The binder covered a stretch of strand surface on a peptidase from Actinomyces, along with the loops and the short helical segment around it. This surface mixed exposed hydrophobic side chains with charged ones, including a glutamate and nearby arginines.

Target sequence: MPPHLPAWRTRAERFDELVVAAADDLARHCPQVGSIQFAVEEVPPSDPAPWEHGVVLGRGFAAQPRAGLPSRIVVYRRPVASRAREDAELAGLVRRVVVEQVALVLGRGPDEIDPQA

Starting sequence of the 83-residue minibinder: QSYLETFENFFSVLHRILRKARRSANPLRYAKEFREIVKKFRKFNKDEGLDDPDAGLSPEERAAKERVEKVISDVAAVLKAAQ

The binder's first helix lay across the target's strand residues Ala39, Glu41, Phe61 and Arg72 and reached the loop residues Pro45, Gln64 and Leu69. Its second helix met the target at Ala67 and Gly68. Nothing was measured in the lab: every structure was computed, and every effect was judged from a prediction.

## Round 1: E5Y/E8Y

Glu5 and Glu8, on the binder's first helix, both became tyrosine. Glu5 had grazed the target's Phe61, Ala62 and Gln64, and Glu8 had grazed Phe61. The pair was predicted to impair binding severely. The variant could not be placed reliably on the target, so contacts offered no explanation, and the starting design remained the parent sequence.

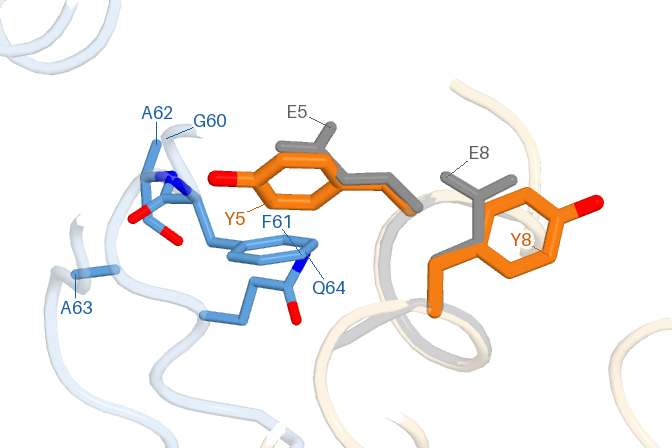
E5Y/E8Y is overlaid on the parent's pose near target Phe61, Ala62 and Gln64, with old side chains in gray, new ones in orange and target residues in blue. Each close-up shows one of several predicted models, with close polar atoms joined by dashes; the text goes by what most predictions agree on, which may be fewer bonds.

## Round 2: F11W/K40M

The binder's Phe11 had rested against target Pro45, while Lys40, on the second helix, had hydrogen-bonded to the backbone of target Gly68. With tryptophan and methionine in their places, the design came out far behind in the prediction. Its position on the target was uncertain. Methionine cannot donate lysine's hydrogen bond, and tryptophan may have been too large, but the two effects could not be separated.

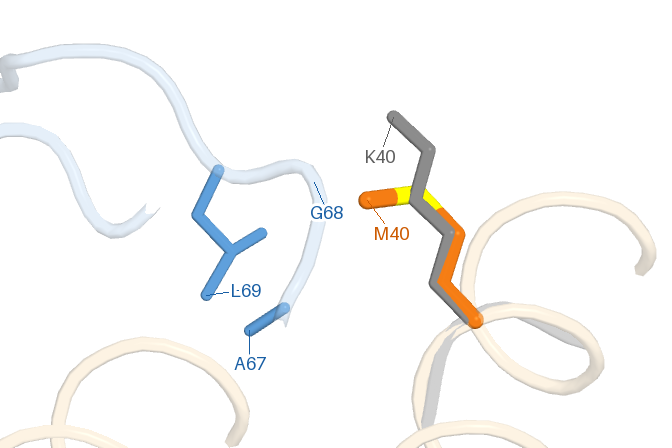
K40M is overlaid on the parent's pose beside target Ala67, Gly68 and Leu69.

## Round 3: V13W

Val13, a small first-helix residue lying against target Arg72, was replaced by tryptophan. This substitution was predicted to be damaging. No dependable binding arrangement emerged, although a plausible reading is that the large indole ring did not fit where valine had let the helix sit close to the strands.

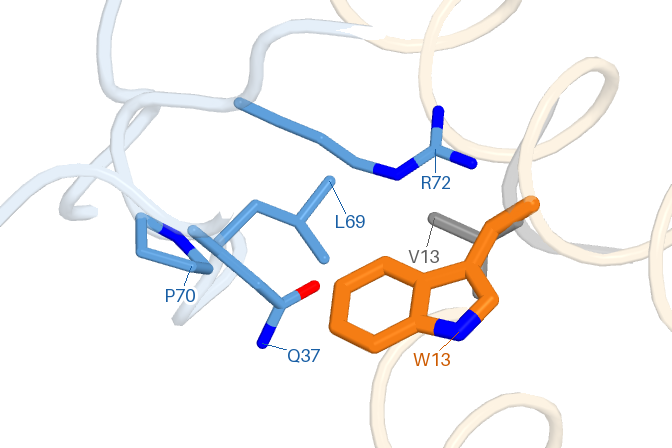
V13W is shown with target Gln37, Leu69, Pro70 and Arg72.

## Round 4: E8L/R16F

Leucine replaced the binder's Glu8, at the fringe of target Phe61, and phenylalanine replaced Arg16. That arginine had contacted the target's Ala39, hydrogen-bonded to the Val40 backbone and formed a salt bridge with Glu41. The variant came out behind the parent sequence in the prediction. Its contacts could not be trusted, but phenylalanine can make neither of those polar interactions, which may have contributed.

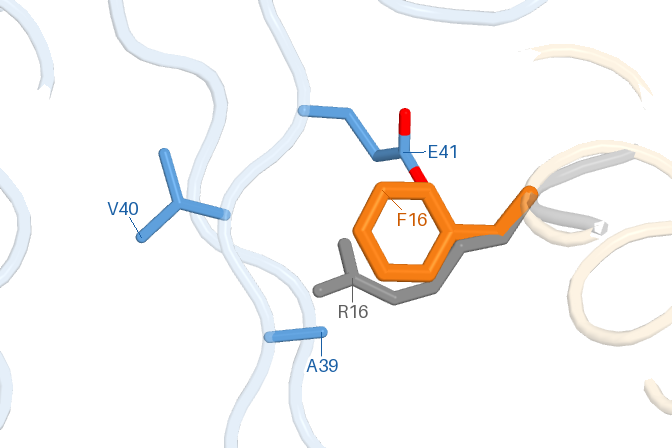
R16F is overlaid on the parent's pose next to target Ala39, Val40 and Glu41.

## Round 5: S2E/R19N

Ser2, in the binder's opening loop, had no lasting contact with the target, whereas Arg19, on the first helix, had formed a salt bridge with target Glu41. Changing them to glutamate and asparagine was predicted to improve binding greatly, and the variant became the parent sequence.

Glu2 formed a salt bridge with target Arg66, which now also lay against the binder's Phe44. Asn19 kept a link to Glu41 through a hydrogen bond. The new charge pair may have secured one end of the helix, though neither substitution was tested alone.

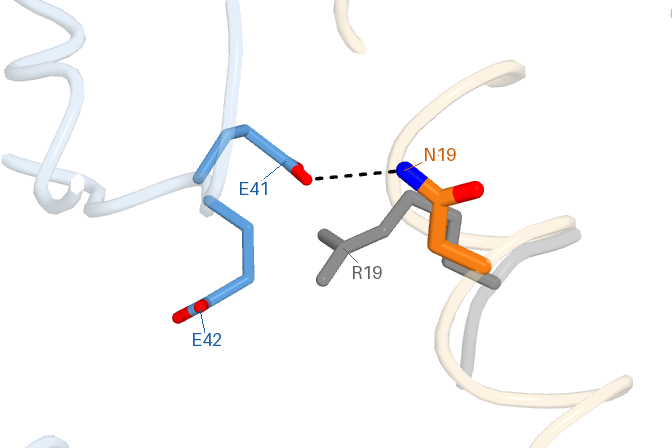
R19N is shown beside target Glu41 and Glu42.

## Round 6: N9E/S12M

The binder's Asn9 became glutamate and Ser12 became methionine. Both original residues had touched target Phe61 and hydrogen-bonded to Arg72, and Asn9 had also reached Leu69. The combination was predicted to be highly damaging and was dropped. With no reliable model of the complex, the cause stayed open. A charge among hydrophobic neighbors and the loss of serine's small hydroxyl side chain were both candidates.

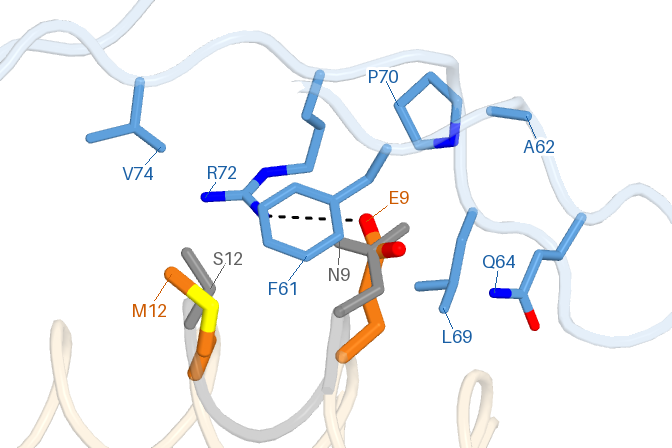
N9E/S12M is shown among target Phe61, Gln64, Leu69 and Arg72.

## Round 7: F10I

Isoleucine took the place of the binder's Phe10, whose ring had covered target Ala67 and Leu69. The substitution was predicted to impair binding. Ile10 still reached Leu69 but lost Ala67, suggesting that the shorter, branched side chain could not span this patch. New contacts from the binder's Leu4 and Glu8 to target Trp51 did not make up the difference.

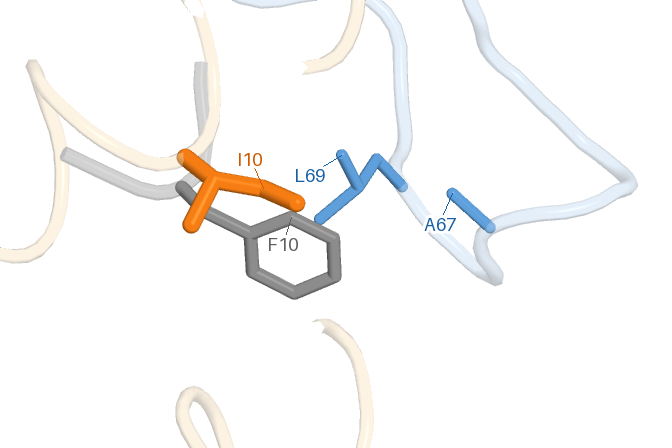
F10I is shown against target Ala67 and Leu69.

## Round 8: S12D/N19S

Aspartate replaced the binder's Ser12, the partner of target Phe61 and Arg72, and serine replaced Asn19, which had hydrogen-bonded to target Glu41. This design came out behind in the prediction.

Asp12 stayed against Phe61 and gained a salt bridge with Arg72, but Ser19 made no steady contact, and the binder's Arg16 now sat close to the similarly charged Arg72. The lost hydrogen bond or the repulsion may have outweighed the new charge pair. A salt bridge has to be judged together with everything else that changes around it.

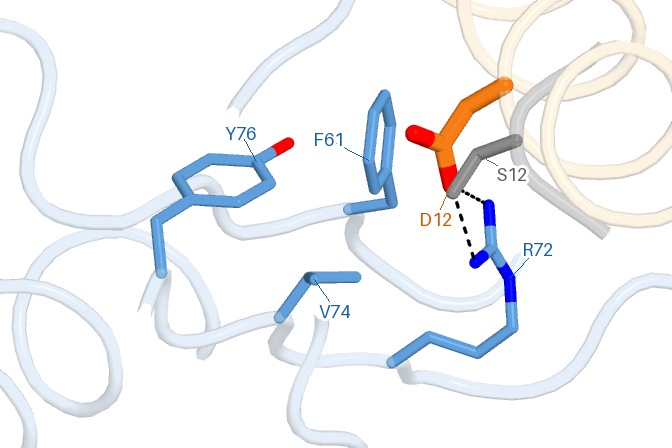
S12D is shown with target Phe61, Arg72, Val74 and Tyr76.

## Round 9: N9Y

The binder's Asn9, which had touched target Phe61 and Leu69 and hydrogen-bonded to Arg72, was changed to tyrosine. The substitution was predicted to be advantageous and joined S2E/R19N in the parent sequence.

Tyr9 nestled among the target's Phe61, Gln64, Leu69, Pro70 and Arg72 and hydrogen-bonded to the Pro70 backbone. Fuller packing in this partly hydrophobic site probably counted for more than the lost bond to Arg72.

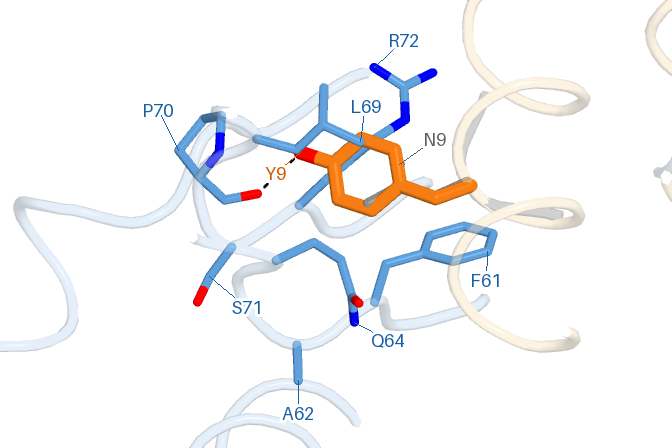
N9Y is shown among target Phe61, Gln64, Leu69, Pro70 and Arg72.

## Round 10: T6V/S12Q

On the first helix, Thr6 had touched and hydrogen-bonded to target Gln64, and Ser12 had engaged target Phe61 and Arg72. Replacing them with valine and glutamine was predicted to impair binding. Val6 remained against Gln64 and Gln12 against Phe61, but neither kept its predecessor's hydrogen bond. Valine has roughly the shape of threonine without the hydroxyl, so lost polar contact was a likely cause, though the cost could not be assigned to one position.

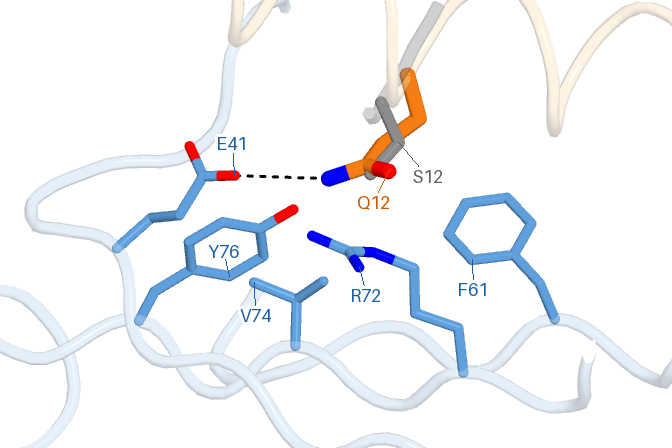
S12Q is shown near target Glu41, Phe61, Arg72 and Val74.

## Round 11: Y9L/R16H

Leucine replaced the binder's Tyr9, which had filled the site between target Phe61 and Pro70. Histidine replaced Arg16, which had touched target Ala39 and paired with Glu41 while lying near the positive Arg72. The variant came out ahead in the prediction and became the parent sequence.

Leu9 lost Pro70 but retained Phe61, Gln64, Leu69 and Arg72. His16 lay against Ala39 and Glu41, and its hydrogen bonding to Glu41 included a backbone interaction. The binder's Glu5 and His15 also gained hydrogen bonds, to target Gln64 and Glu41 respectively. A mostly neutral histidine may have satisfied Glu41 without repelling Arg72, but the gain belonged to the two substitutions together.

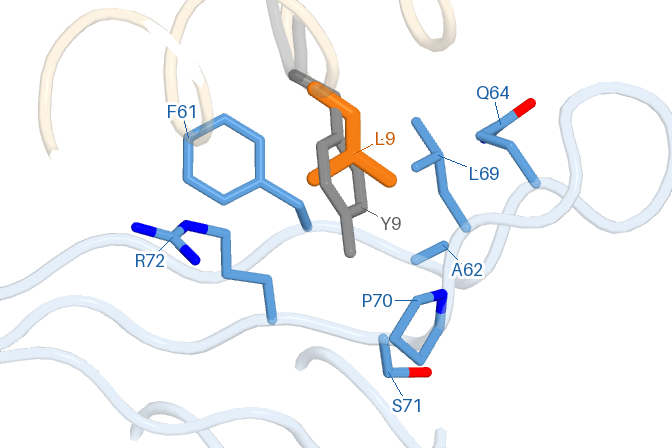
Y9L is shown with target Phe61, Gln64, Leu69, Pro70 and Arg72.

## Round 12: H16S/A31S

Serine was placed at the binder's His16, which had engaged target Ala39 and Glu41, and at Ala31, a second-helix residue with no stable target contact. The pair was predicted to be tolerated, with no clear gain, and the parent sequence was kept. Ser16 hydrogen-bonded to target Glu41 and Arg72, Ser31 stayed out of contact, and the binder's His15 lost its bond to Glu41. Position 16 seemed to need polar bonding more than bulk.

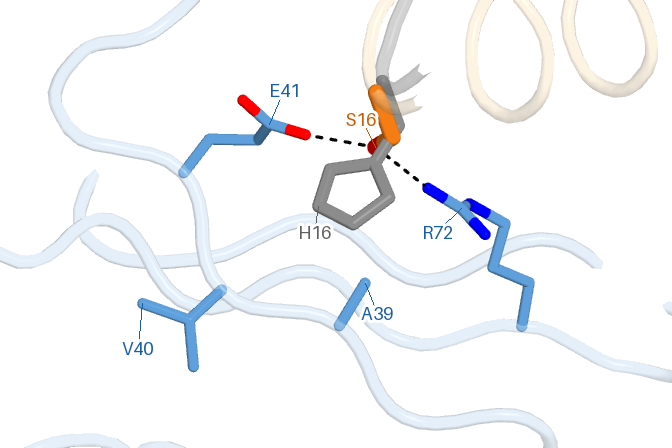
H16S is shown beside target Ala39, Val40, Glu41 and Arg72.

## Round 13: S12Q/E48Q

Glutamine replaced both the binder's Ser12, hydrogen-bonded to target Arg72, and the second-helix Glu48, which had formed a salt bridge with target Arg66. The design came out about level in the prediction and was not carried forward.

Gln12 touched only Phe61, while Gln48 held Arg66 through a hydrogen bond. The binder's Arg23 gained contact with target Glu42, and His15 and His16 lost some hydrogen bonding to Glu41. Serine's bond to Arg72 thus appeared dispensable here. That hinted at T6V as the costly change in round 10, although the parent sequences differed.

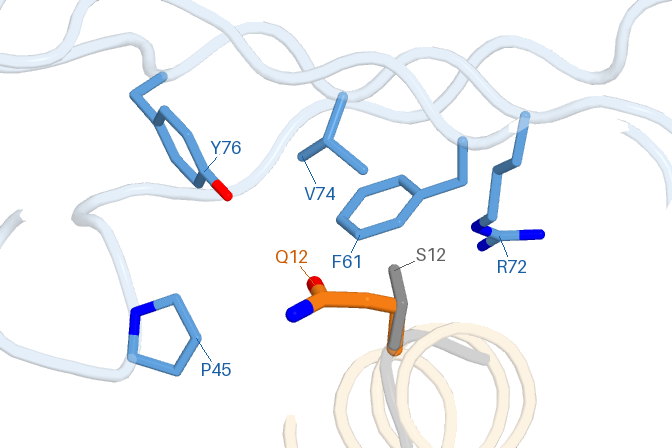
S12Q is shown with target Pro45, Phe61, Arg72 and Val74.

## Round 14: S12W/H15I

The binder's Ser12, beside target Phe61 and Arg72, became tryptophan. His15, which had hydrogen-bonded to target Glu41 and leaned on Pro45, became isoleucine. Together they were predicted to impair binding severely.

Trp12 touched Phe61 without bonding to Arg72, and Ile15 only brushed Glu41. The binder's Phe11 also lost Pro45, and the backbone hydrogen bond between His16 and Glu41 disappeared. The bulky ring may have displaced the helix, the loss of histidine may have loosened it, or both.

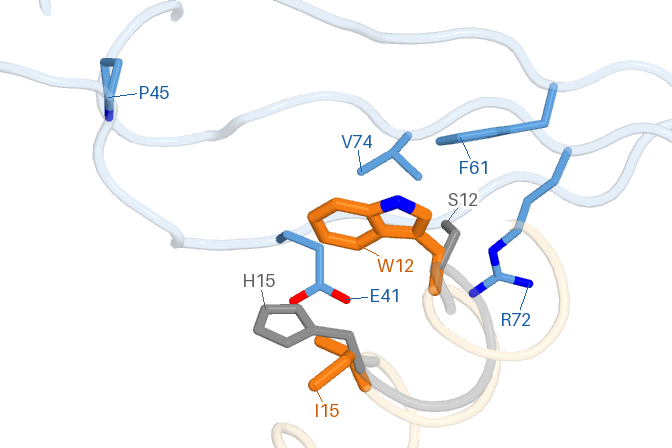
S12W/H15I is shown with target Glu41, Pro45, Phe61 and Arg72.

## Round 15: S12K

Lysine alone replaced the binder's Ser12, removing the side chain that had touched target Phe61 and bonded to Arg72. The variant came out far behind in the prediction. It had no convincing placement on the target, but a long, positive side chain directed toward Arg72 would probably have been repelled. Since glutamine had been tolerated in round 13, charge was a likelier cause than length alone.

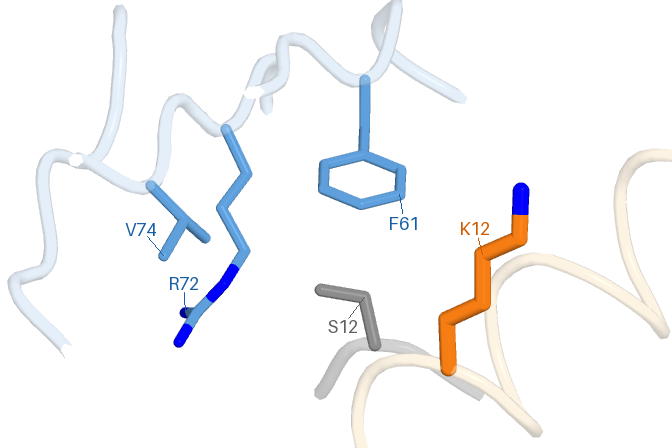
S12K is shown near target Phe61, Arg72 and Val74.

## Round 16: E8V

Valine replaced the binder's Glu8, which had made only glancing contact with target Phe61. The substitution was predicted to leave binding about the same, so the parent sequence stood. Val8 made contact with target Trp51 and Phe61, while the binder's His15 lost its hydrogen bond to Glu41. These changes may have offset each other, or packing at this edge may have mattered little.

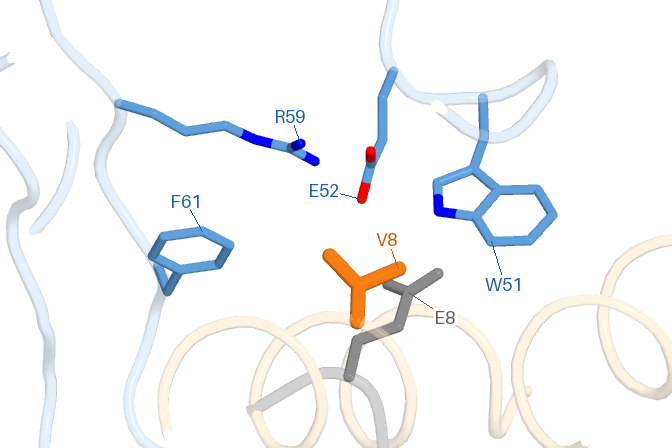
E8V is shown with target Trp51, Glu52, Arg59 and Phe61.

## Round 17: L9H

The binder's Leu9, seated among target Phe61, Gln64, Leu69 and Arg72, was changed to histidine. This was predicted to be tolerated but gave no advantage, and it was not kept.

His9 contacted Phe61, Leu69 and Arg72 and, like tyrosine, hydrogen-bonded to the Pro70 backbone. The binder's Lys40 settled against target Gly68, but Glu5 lost its bond to Gln64, and His15 lost its bond to Glu41 and its packing with Pro45. The site appeared to accept several uncharged side chains large enough to fill it.

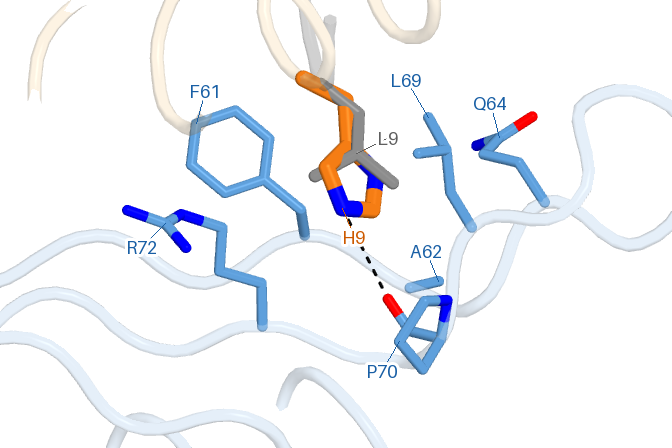
L9H is shown among target Phe61, Gln64, Leu69, Pro70 and Arg72.

## What the predictions favored

The best design in the series was the parent sequence established in round 11. It differed from the start by S2E/N9L/R16H/R19N and came out far ahead of it in the prediction, with a confidently modelled interface.

Final sequence: QEYLETFELFFSVLHHILNKARRSANPLRYAKEFREIVKKFRKFNKDEGLDDPDAGLSPEERAAKERVEKVISDVAAVLKAAQ

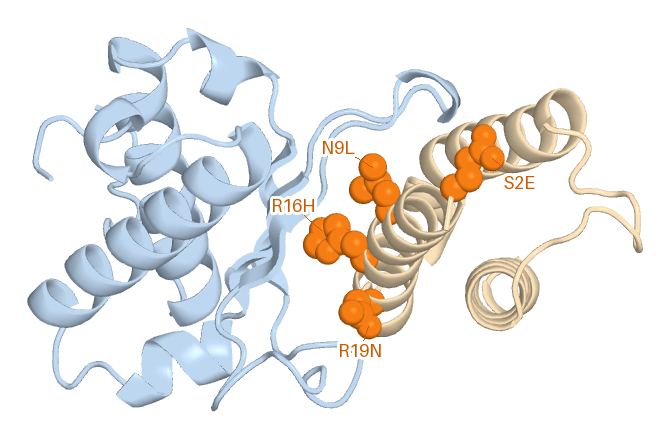
The whole final complex is shown with the target in pale blue, the binder in pale orange and the side chains that differ from the start as orange spheres.

The predictions favored a first helix that packed closely against the target's Phe61, Leu69 and Arg72. Binder position 9 suited a substantial, uncharged side chain such as leucine, tyrosine or histidine. Phenylalanine did better than isoleucine at position 10, and valine better than tryptophan at 13. Serine was never bettered at 12, although glutamine was tolerated in one pairing.

Around that center, the favored contacts were mostly polar. The binder's His15, His16 and Asn19 hydrogen-bonded to target Glu41, with serine an acceptable alternative at 16. Glu5 and Thr6 bonded to target Gln64, and Glu2 and Glu48 paired with target Arg66, though glutamine could serve at 48. The best design also kept Phe11 against target Pro45, Lys40 bonded to Gly68, and Phe44 over Arg66 and Ala67.

The clearest things to avoid were lysine at 12, great bulk at 13 and loss of the ring at 10. Glutamate at 9, methionine or tryptophan at 12, nonpolar residues at 15 or 16, and tyrosines at 5 and 8 also appeared in disfavored designs, but only in paired substitutions, so the predictions argued against them less firmly.